Nanobody substitutions against a DUF86 domain-containing protein

The target is a bacterial DUF86 domain-containing protein, and the binder is a nanobody. Both are numbered sequentially, without an antibody numbering scheme.

Target sequence: MTSRIREKIIADRTSWIRQMISGIKALPQDTMDVFTSDPRTVAAAESYLRRGLEALMDIGRHVLAKGFSKVVSEYKDIPVKLRESGVLKEADATIMRELAGYRNRMVHFYDEISTEELYDISTKQLGDIDQVLNAILQWVQTHPEFIEKD

Starting nanobody: QVQLVESGGGLVQAGGSLRLSCAASRRISDFFYMAWFRQAPGKEREFVAKIRIATDTTTYGDSVKGRFTISRDKGKNTVYLQMDSLKPEDTAVYYCAAGSRPSYGNKEEYFDYWGQGTQVTVSS

Predicted structure:
């Protein structure tokens, strides 16, 4: 290992992810009608979700770059390389690939996520982000040899 | 290229059981979701069941919940639909589908690959 993973970067991104998830949960979402009745709610949910997903991918990219000297340009490749490097098991890597795909759909005009789908993600699927994040954090905790000392 | 081939359809008496199989030409782990849909004559294609490959989490249409079970064999490229307590209303062509892009929901447009279908007929 020629470079080491920086815990502060991981901690800062983790905090950001938690803030984005919390922001989604605080939105009006008791029903689909409540969620979709104000376009500001829909826009906020999209922004929070996208920013949270980008921060999760940034954690993965940092681990690969600093822990394994691997440069990855596309989000879809980060989970693959994390699995190959032993950071993620197959199931968690597959979940992270799904999340990378959602982030790409959010920025791609032809694959826009519908308000129905965004409601379902916001109310039912945020645990996927936590699951992948916690898997990476657990790996970091159990591999101090990769972590930069102060 | 992906091919999905359904088998196991046939004629069964009401109250009976059938097990459908869907063989994929690629590893099922290459997909995010596998699903079963069905279409009765004169009706729209209806969602039956879905399995999320990453977690084996299953989702069912309201009309089959509690009677049908979707599963997969991790050692084979095969997805199954166990259909118990069959009713004449379950008579339809059953289609296997696979989704290679992430999506939440059960609409047919979320699935990229489709089999040819297998007929299930439930007599009263």
């Amino acid at each position: 290992m020629t470079s080491r993973i920086r815990e502060k970067i991981i901690a800062d991104r983790t905090s950001w992810i938690r803030q984005m998830i919390s922001g989604i949960k605080a939105l009006p979402q008791d029903t689909m009608d409540v969620f979709t009745s104000d376009p500001r709610t829909v826009a906020a949910a999209e922004s929070y979700l996208r920013r949270g997903l980008e921060a999760l991918m940034d954690i993965g990219r940092h681990v690969l770059a600093k822990g394994f000297s691997k440069v990855v340009s596309e989000y879809k490749d980060i989970p693959v390389k994390l699995r190959e490097s032993g950071v993620l098991k197959e199931a968690d890597a597959t979940i992270m690939r799904e999340l990378a795909g959602y982030r790409n759909r959010m920025v791609h005009f032809y694959d826009e996520i519908s308000t129905e789908e965004l409601y379902d993600i916001s109310t039912k699927q945020l645990g996927d982000i936590d699951q992948v994040l916690n898997a990476i954090l657990q790996w970091v905790q159990t591999h101090p040899e990769f972590i930069e000392k102060d | 290229q992906v091919q999905l081939v359904e088998s196991g359809g046939g004629l069964v008496q009401a109250g009976g059981s059938l097990r459908l199989s869907c063989a994929a030409s690629r590893r099922i782990s290459d997909f995010f979701y596998m699903a079963w849909f069905r279409q009765a004559p004169g009706k729209e294609r209806e969602f039956v069941a879905k399995i999320r490959i990453a977690t084996d989490t299953t989702t069912y249409g309201d009309s089959v919940k509690g009677r049908f079970t979707i599963s997969r064999d991790k050692g084979k490229n095969t997805v199954y639909l166990q259909m118990d307590s069959l009713k004449p209303e379950d008579t339809a062509v059953y289609y296997c589908a696979a989704g290679s892009r992430p999506s939440y929901g059960n609409k047919e447009e979320y699935f990229d690959y489709w089999g040819q279908g297998t007929q299930v007929t439930v007599s009263s």

The site is mostly helical and rich in charge, with target R97, E98, R105, E116, E117 and D128 surrounding G101 and Y102. All structures and binding outcomes here come from a prediction model, and none is measured.

1. By the model's reckoning, the F32->L, A54->M mutant is a far weaker binder than the starting design. Originally, binder F32 in CDR1 rests against target R97 and E98, and binder A54 in CDR2 against target T94. The mutant has no reliable pose, and the substitutions' effects cannot be separated.

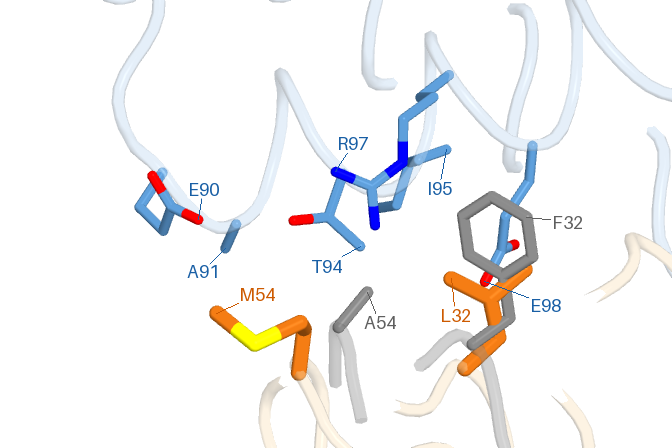
F32->L and A54->M near target T94, R97 and E98, with old side chains gray, new ones orange and target residues blue. Only one of the repeated predictions is pictured each time, with dashes for its possible hydrogen bonds; the description keeps to bonds found in a majority of the models.

2. The G105->L mutant is predicted to engage the target more strongly than the starting design, and becomes the current lead. The CDR3 glycine makes no lasting contact, whereas leucine lies against target E116, E117 and D120, probably covering the nonpolar stems of these acids. Binder R101 also leaves the like-charged target R105, while binder Y104 loses a backbone hydrogen bond to target E117.

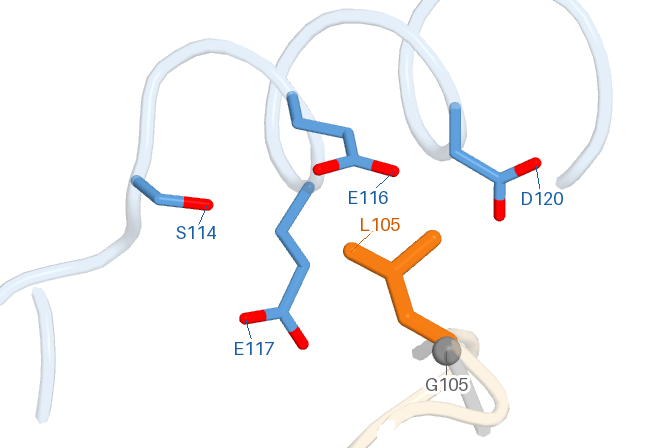
G105->L with target E116, E117 and D120.

3. F32->A greatly weakens the predicted interaction relative to the current lead. No dependable pose remains. A methyl group presumably cannot replace the broad ring that covers target R97 and E98.

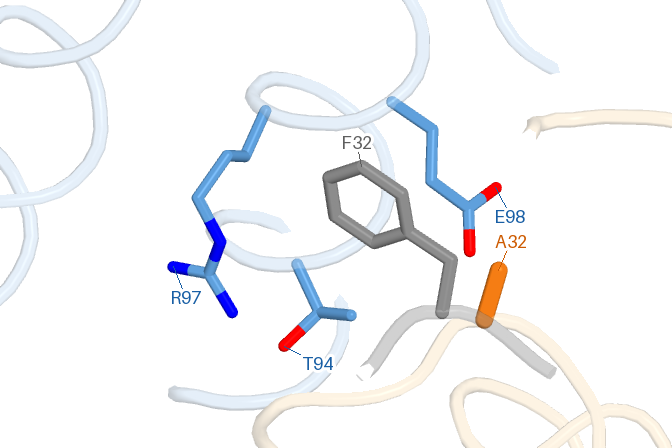
F32->A with target T94, R97 and E98.

4. The sequence containing F32->N is expected to bind far more loosely than the current lead. Again the model cannot place the binder with confidence. A small polar amide seems a poor stand-in for phenylalanine against target R97 and E98.

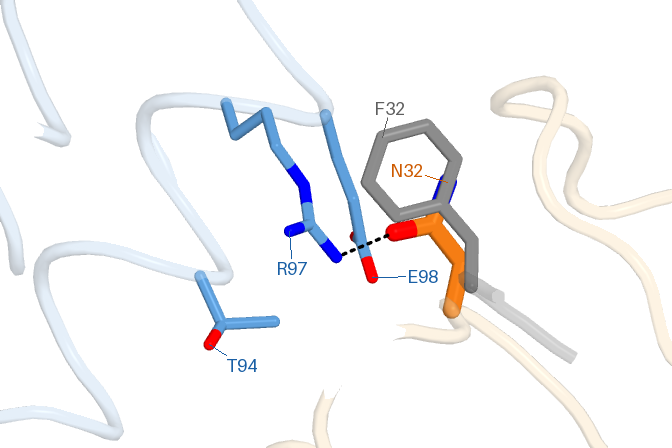
F32->N with target T94, R97 and E98.

5. The model rates the F32->V, Y104->F mutant a much weaker binder than the current lead. Binder Y104 in CDR3 touches target Y102, I121 and Q125 and hydrogen bonds to target D128. The mutant removes both its hydroxyl and the binder's F32 ring, and with no trustworthy pose, neither loss can be singled out.

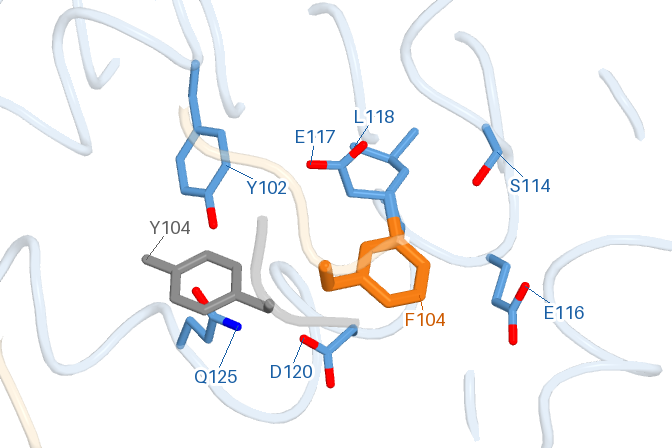
Y104->F with target Y102, E117 and Q125.

6. The F32->Q, R52->K mutant is computed to engage the target far less strongly than the current lead. Binder R52 in CDR2 forms salt bridges with target E98 and D128. Lysine keeps the charge without arginine's branched tip, but the pose is uncertain and the substitution at binder F32 could suffice to explain the drop.

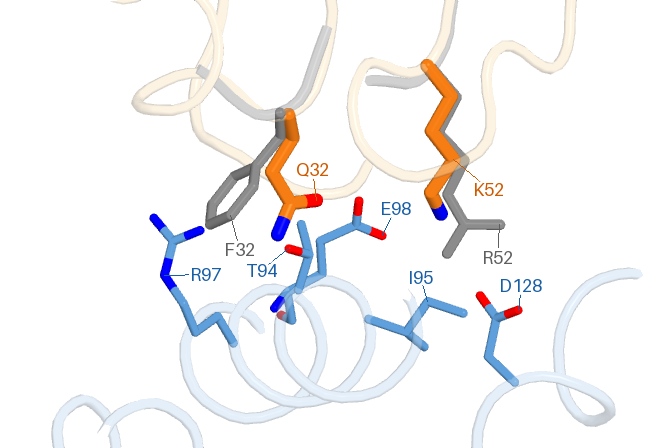
F32->Q and R52->K, laid onto the earlier pose, with target R97, E98 and D128.

7. S29->R leaves the predicted interaction about where it is, and the current lead stays. The CDR1 serine only grazes target R97 and arginine finds no stable partner, suggesting that this side chain lies outside the interface.

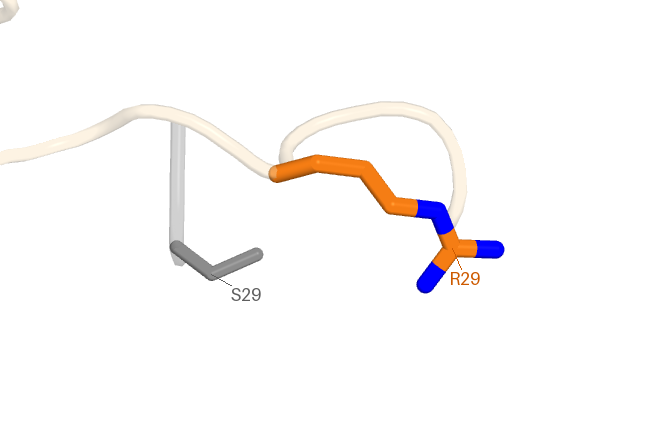
S29->R, with no target residue close enough to draw.

8. The sequence containing F32->W and R101->Y binds much more loosely than the current lead in the prediction, and has no convincing pose. It enlarges the ring beside target R97 and E98 and removes the CDR3 arginine's salt bridge to target D111. Either substitution could be responsible.

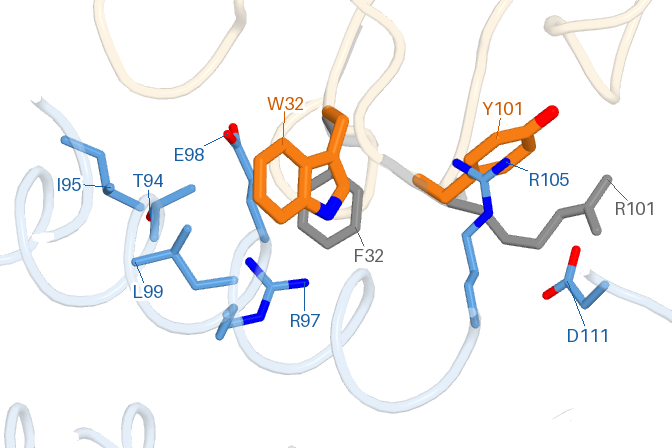
F32->W and R101->Y, laid onto the earlier pose, with target R97, E98 and D111.

9. By the model's estimate, the Y104->P mutant is a far stronger binder than the current lead, and replaces it. Proline gives up the tyrosine's hydrogen bonds to target Y102 and D128 and its contact with Q125. It still packs against target Y102 and I121, and adds E117 and D120. A compact, rigid ring may seat CDR3 better, even though binder R101 returns close to target R105.

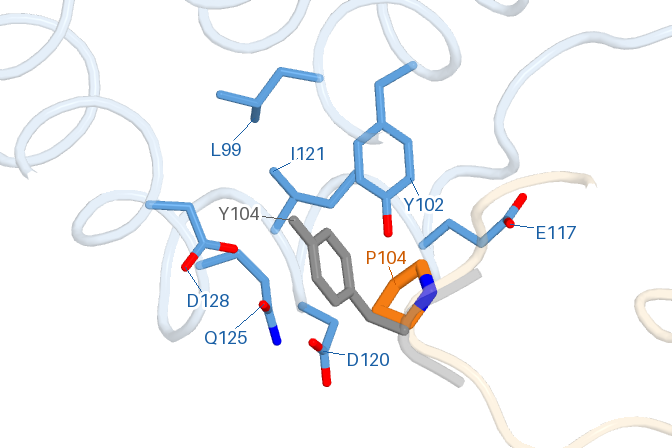
Y104->P with target Y102, E117, D120 and I121.

10. The F32->D mutant is predicted to engage the target less strongly than the current lead. Aspartate forms a salt bridge with target R97, and binder S29, F31 and S100 gain backbone hydrogen bonds. However, it also sets a negative charge beside target E98, which, with the loss of the ring, probably outweighs those gains.

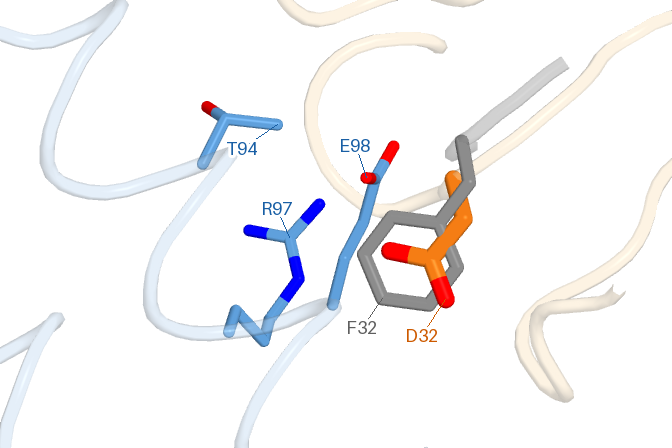
F32->D with target T94, R97 and E98.

11. Together, P102->N and P104->Y weaken the modelled interaction relative to the current lead. In CDR3, asparagine keeps proline's contacts with target E98, G101, Y102 and R105 and adds a hydrogen bond to the E98 backbone. Tyrosine regains target Q125 and D128 but leaves E117 and D120. Since this reverses mutant 9, the tyrosine likely contributes; the asparagine's own effect is unknown.

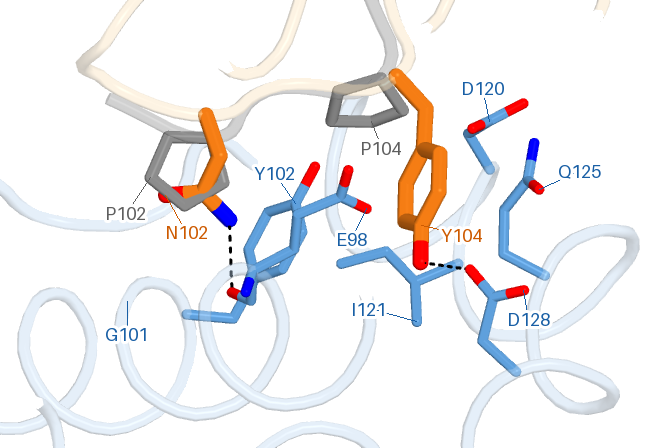
P102->N and P104->Y with target E98, Y102, Q125 and D128.

12. The sequence containing F32->M is expected to bind more loosely than the current lead. Methionine touches target R97 and E98 just as phenylalanine does, so the contacts do not explain the decline. A flat, rigid ring may fit better than a flexible chain.

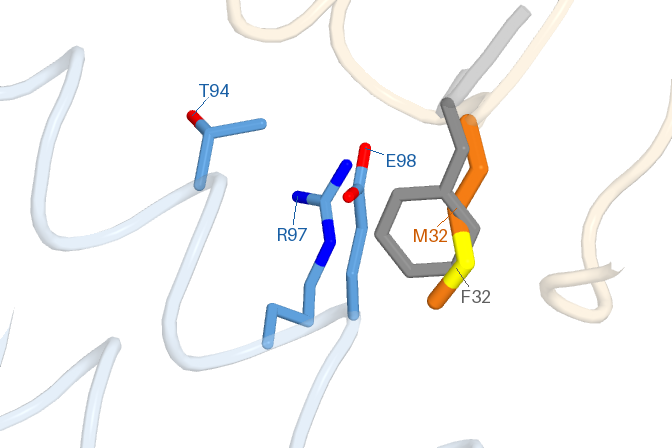
F32->M with target T94, R97 and E98.

13. The model makes the A54->S mutant a weaker binder than the current lead. Serine keeps alanine's contact with target T94 and adds a hydrogen bond to target E98. That bond may not repay the cost of stripping water from the hydroxyl.

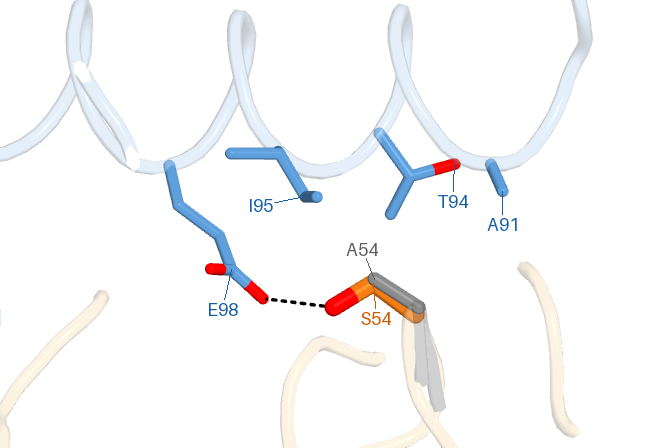
A54->S with target T94, I95 and E98.

14. The P102->Y mutant is computed to engage the target far less strongly than the current lead. Tyrosine retains target E98, Y102 and R105 but loses proline's contact with target G101, and binder P104 slips off target E117. Glycine lets a small partner approach its helix closely, and the larger ring probably displaces the loop.

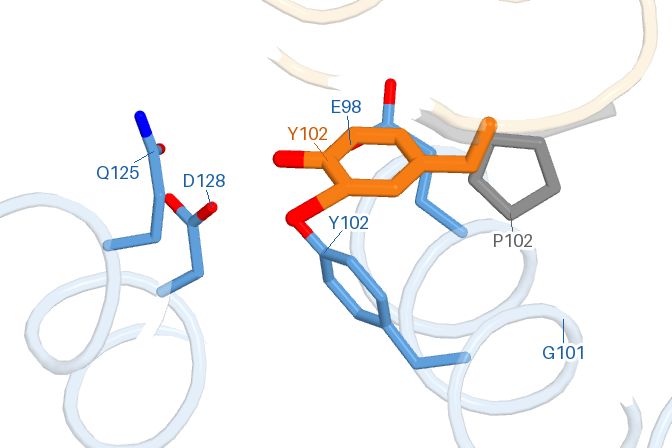
P102->Y with target E98, G101 and Y102.

15. Y33->M with I53->E strengthens the predicted interaction over the current lead, and both are carried forward. The CDR1 tyrosine only skims target E98 and Y102, and methionine has no consistent contact. In CDR2, glutamate brushes the oppositely charged target R97, where isoleucine has no steady partner. Binder D30 gains a backbone hydrogen bond to target R97, while binder A54 trades packing against target T94 for a backbone hydrogen bond to it and contact with E98. The benefit may be indirect, and neither substitution can be credited alone.

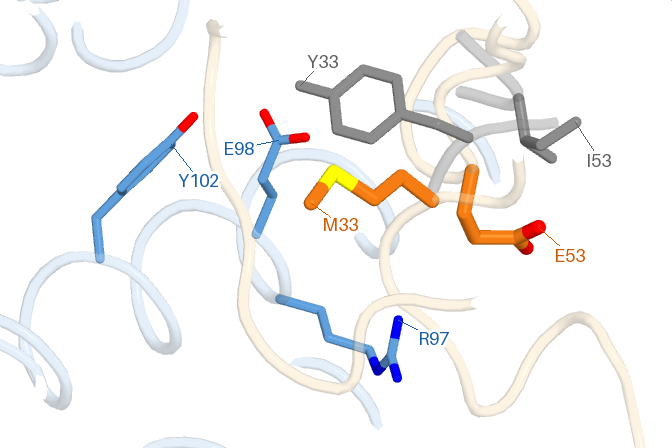
Y33->M and I53->E with target R97, E98 and Y102.

16. The sequence containing R52->G is predicted to bind far more loosely than the current lead. The salt bridges to target E98 and D128 disappear, and binder A54 loses its hold on target T94, I95 and E98. The arginine appears to anchor CDR2, and a new contact between binder E53 and target T94 does not compensate.

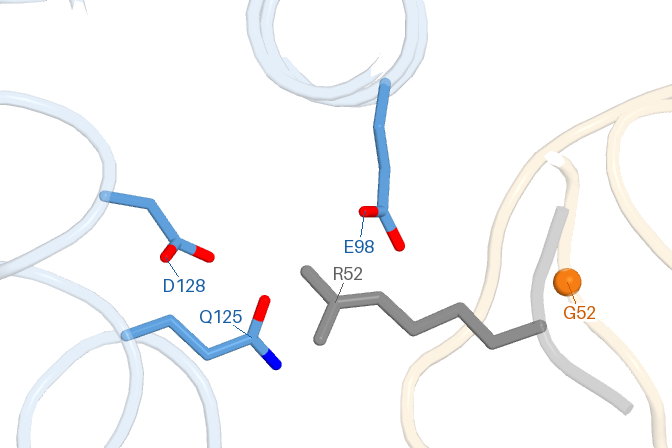
R52->G with target E98, Q125 and D128.

17. By the model's reckoning, the S29->W mutant is about as good a binder as the current lead, which is retained. Serine now has a backbone hydrogen bond to target R97, while tryptophan hardly reaches that residue. As with mutant 7, the side chain seems to matter little.

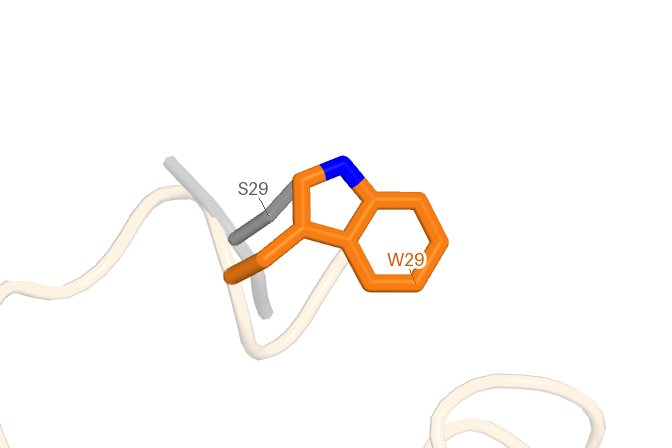
S29->W, with no target residue close enough to draw.

18. The A54->Y mutant is modelled as engaging the target far less strongly than the current lead. Tyrosine touches target T94 but loses alanine's backbone hydrogen bond to it and the packing against target I95 and E98. Binder R52 also loses its salt bridge to target D128, suggesting that the bulk pushes CDR2 away.

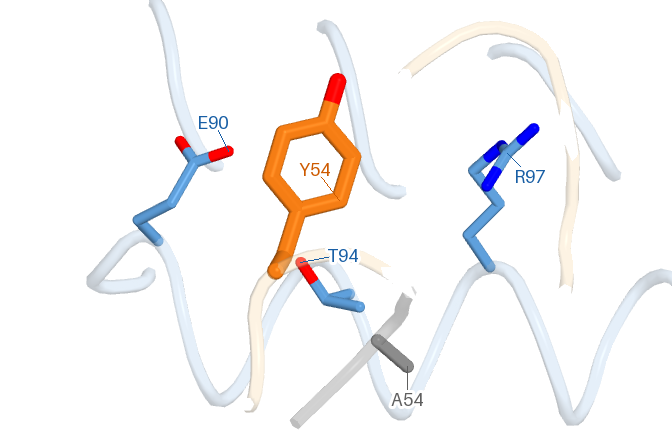
A54->Y with target E90, T94 and R97, the old binder laid onto the new pose.

The best design is mutant 15, carrying Y33->M, I53->E, Y104->P and G105->L. It has a confidently modelled interface and is predicted to bind far better than the starting design.

Final sequence: QVQLVESGGGLVQAGGSLRLSCAASRRISDFFMMAWFRQAPGKEREFVAKIREATDTTTYGDSVKGRFTISRDKGKNTVYLQMDSLKPEDTAVYYCAAGSRPSPLNKEEYFDYWGQGTQVTVSS

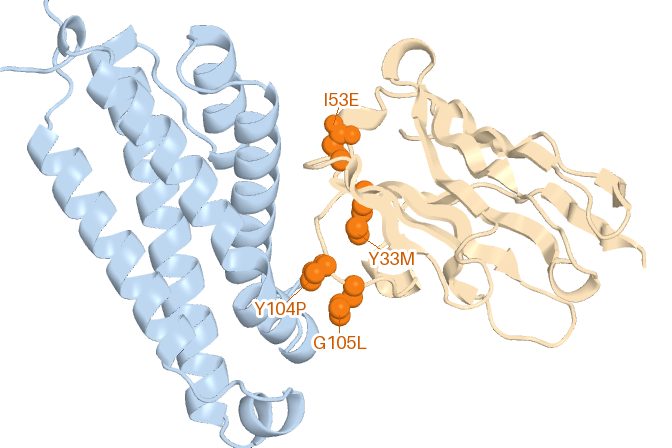
The final complex, with the target pale blue, the binder pale orange and side chains that differ from the start as orange spheres.

Against this target, the predictions favor phenylalanine at binder position 32 over target R97 and E98, arginine at binder 52 bridging target E98 and D128, and a small nonpolar alanine at binder 54 beside target T94 and I95. In CDR3 they favor compact prolines at 102 and 104, against target G101 and Y102, and leucine at 105 against target E116 and E117. Binder M33 and E53 are supported only as a pair, and position 29 tolerates large side chains. The salt bridges from binder R101 and K107 to target D111 and E116, respectively, are present but never tested alone. The predictions argue against replacing binder F32, removing the R52 side chain, placing bulky rings at binder 54 or 102, or trading a close nonpolar fit for an extra polar bond.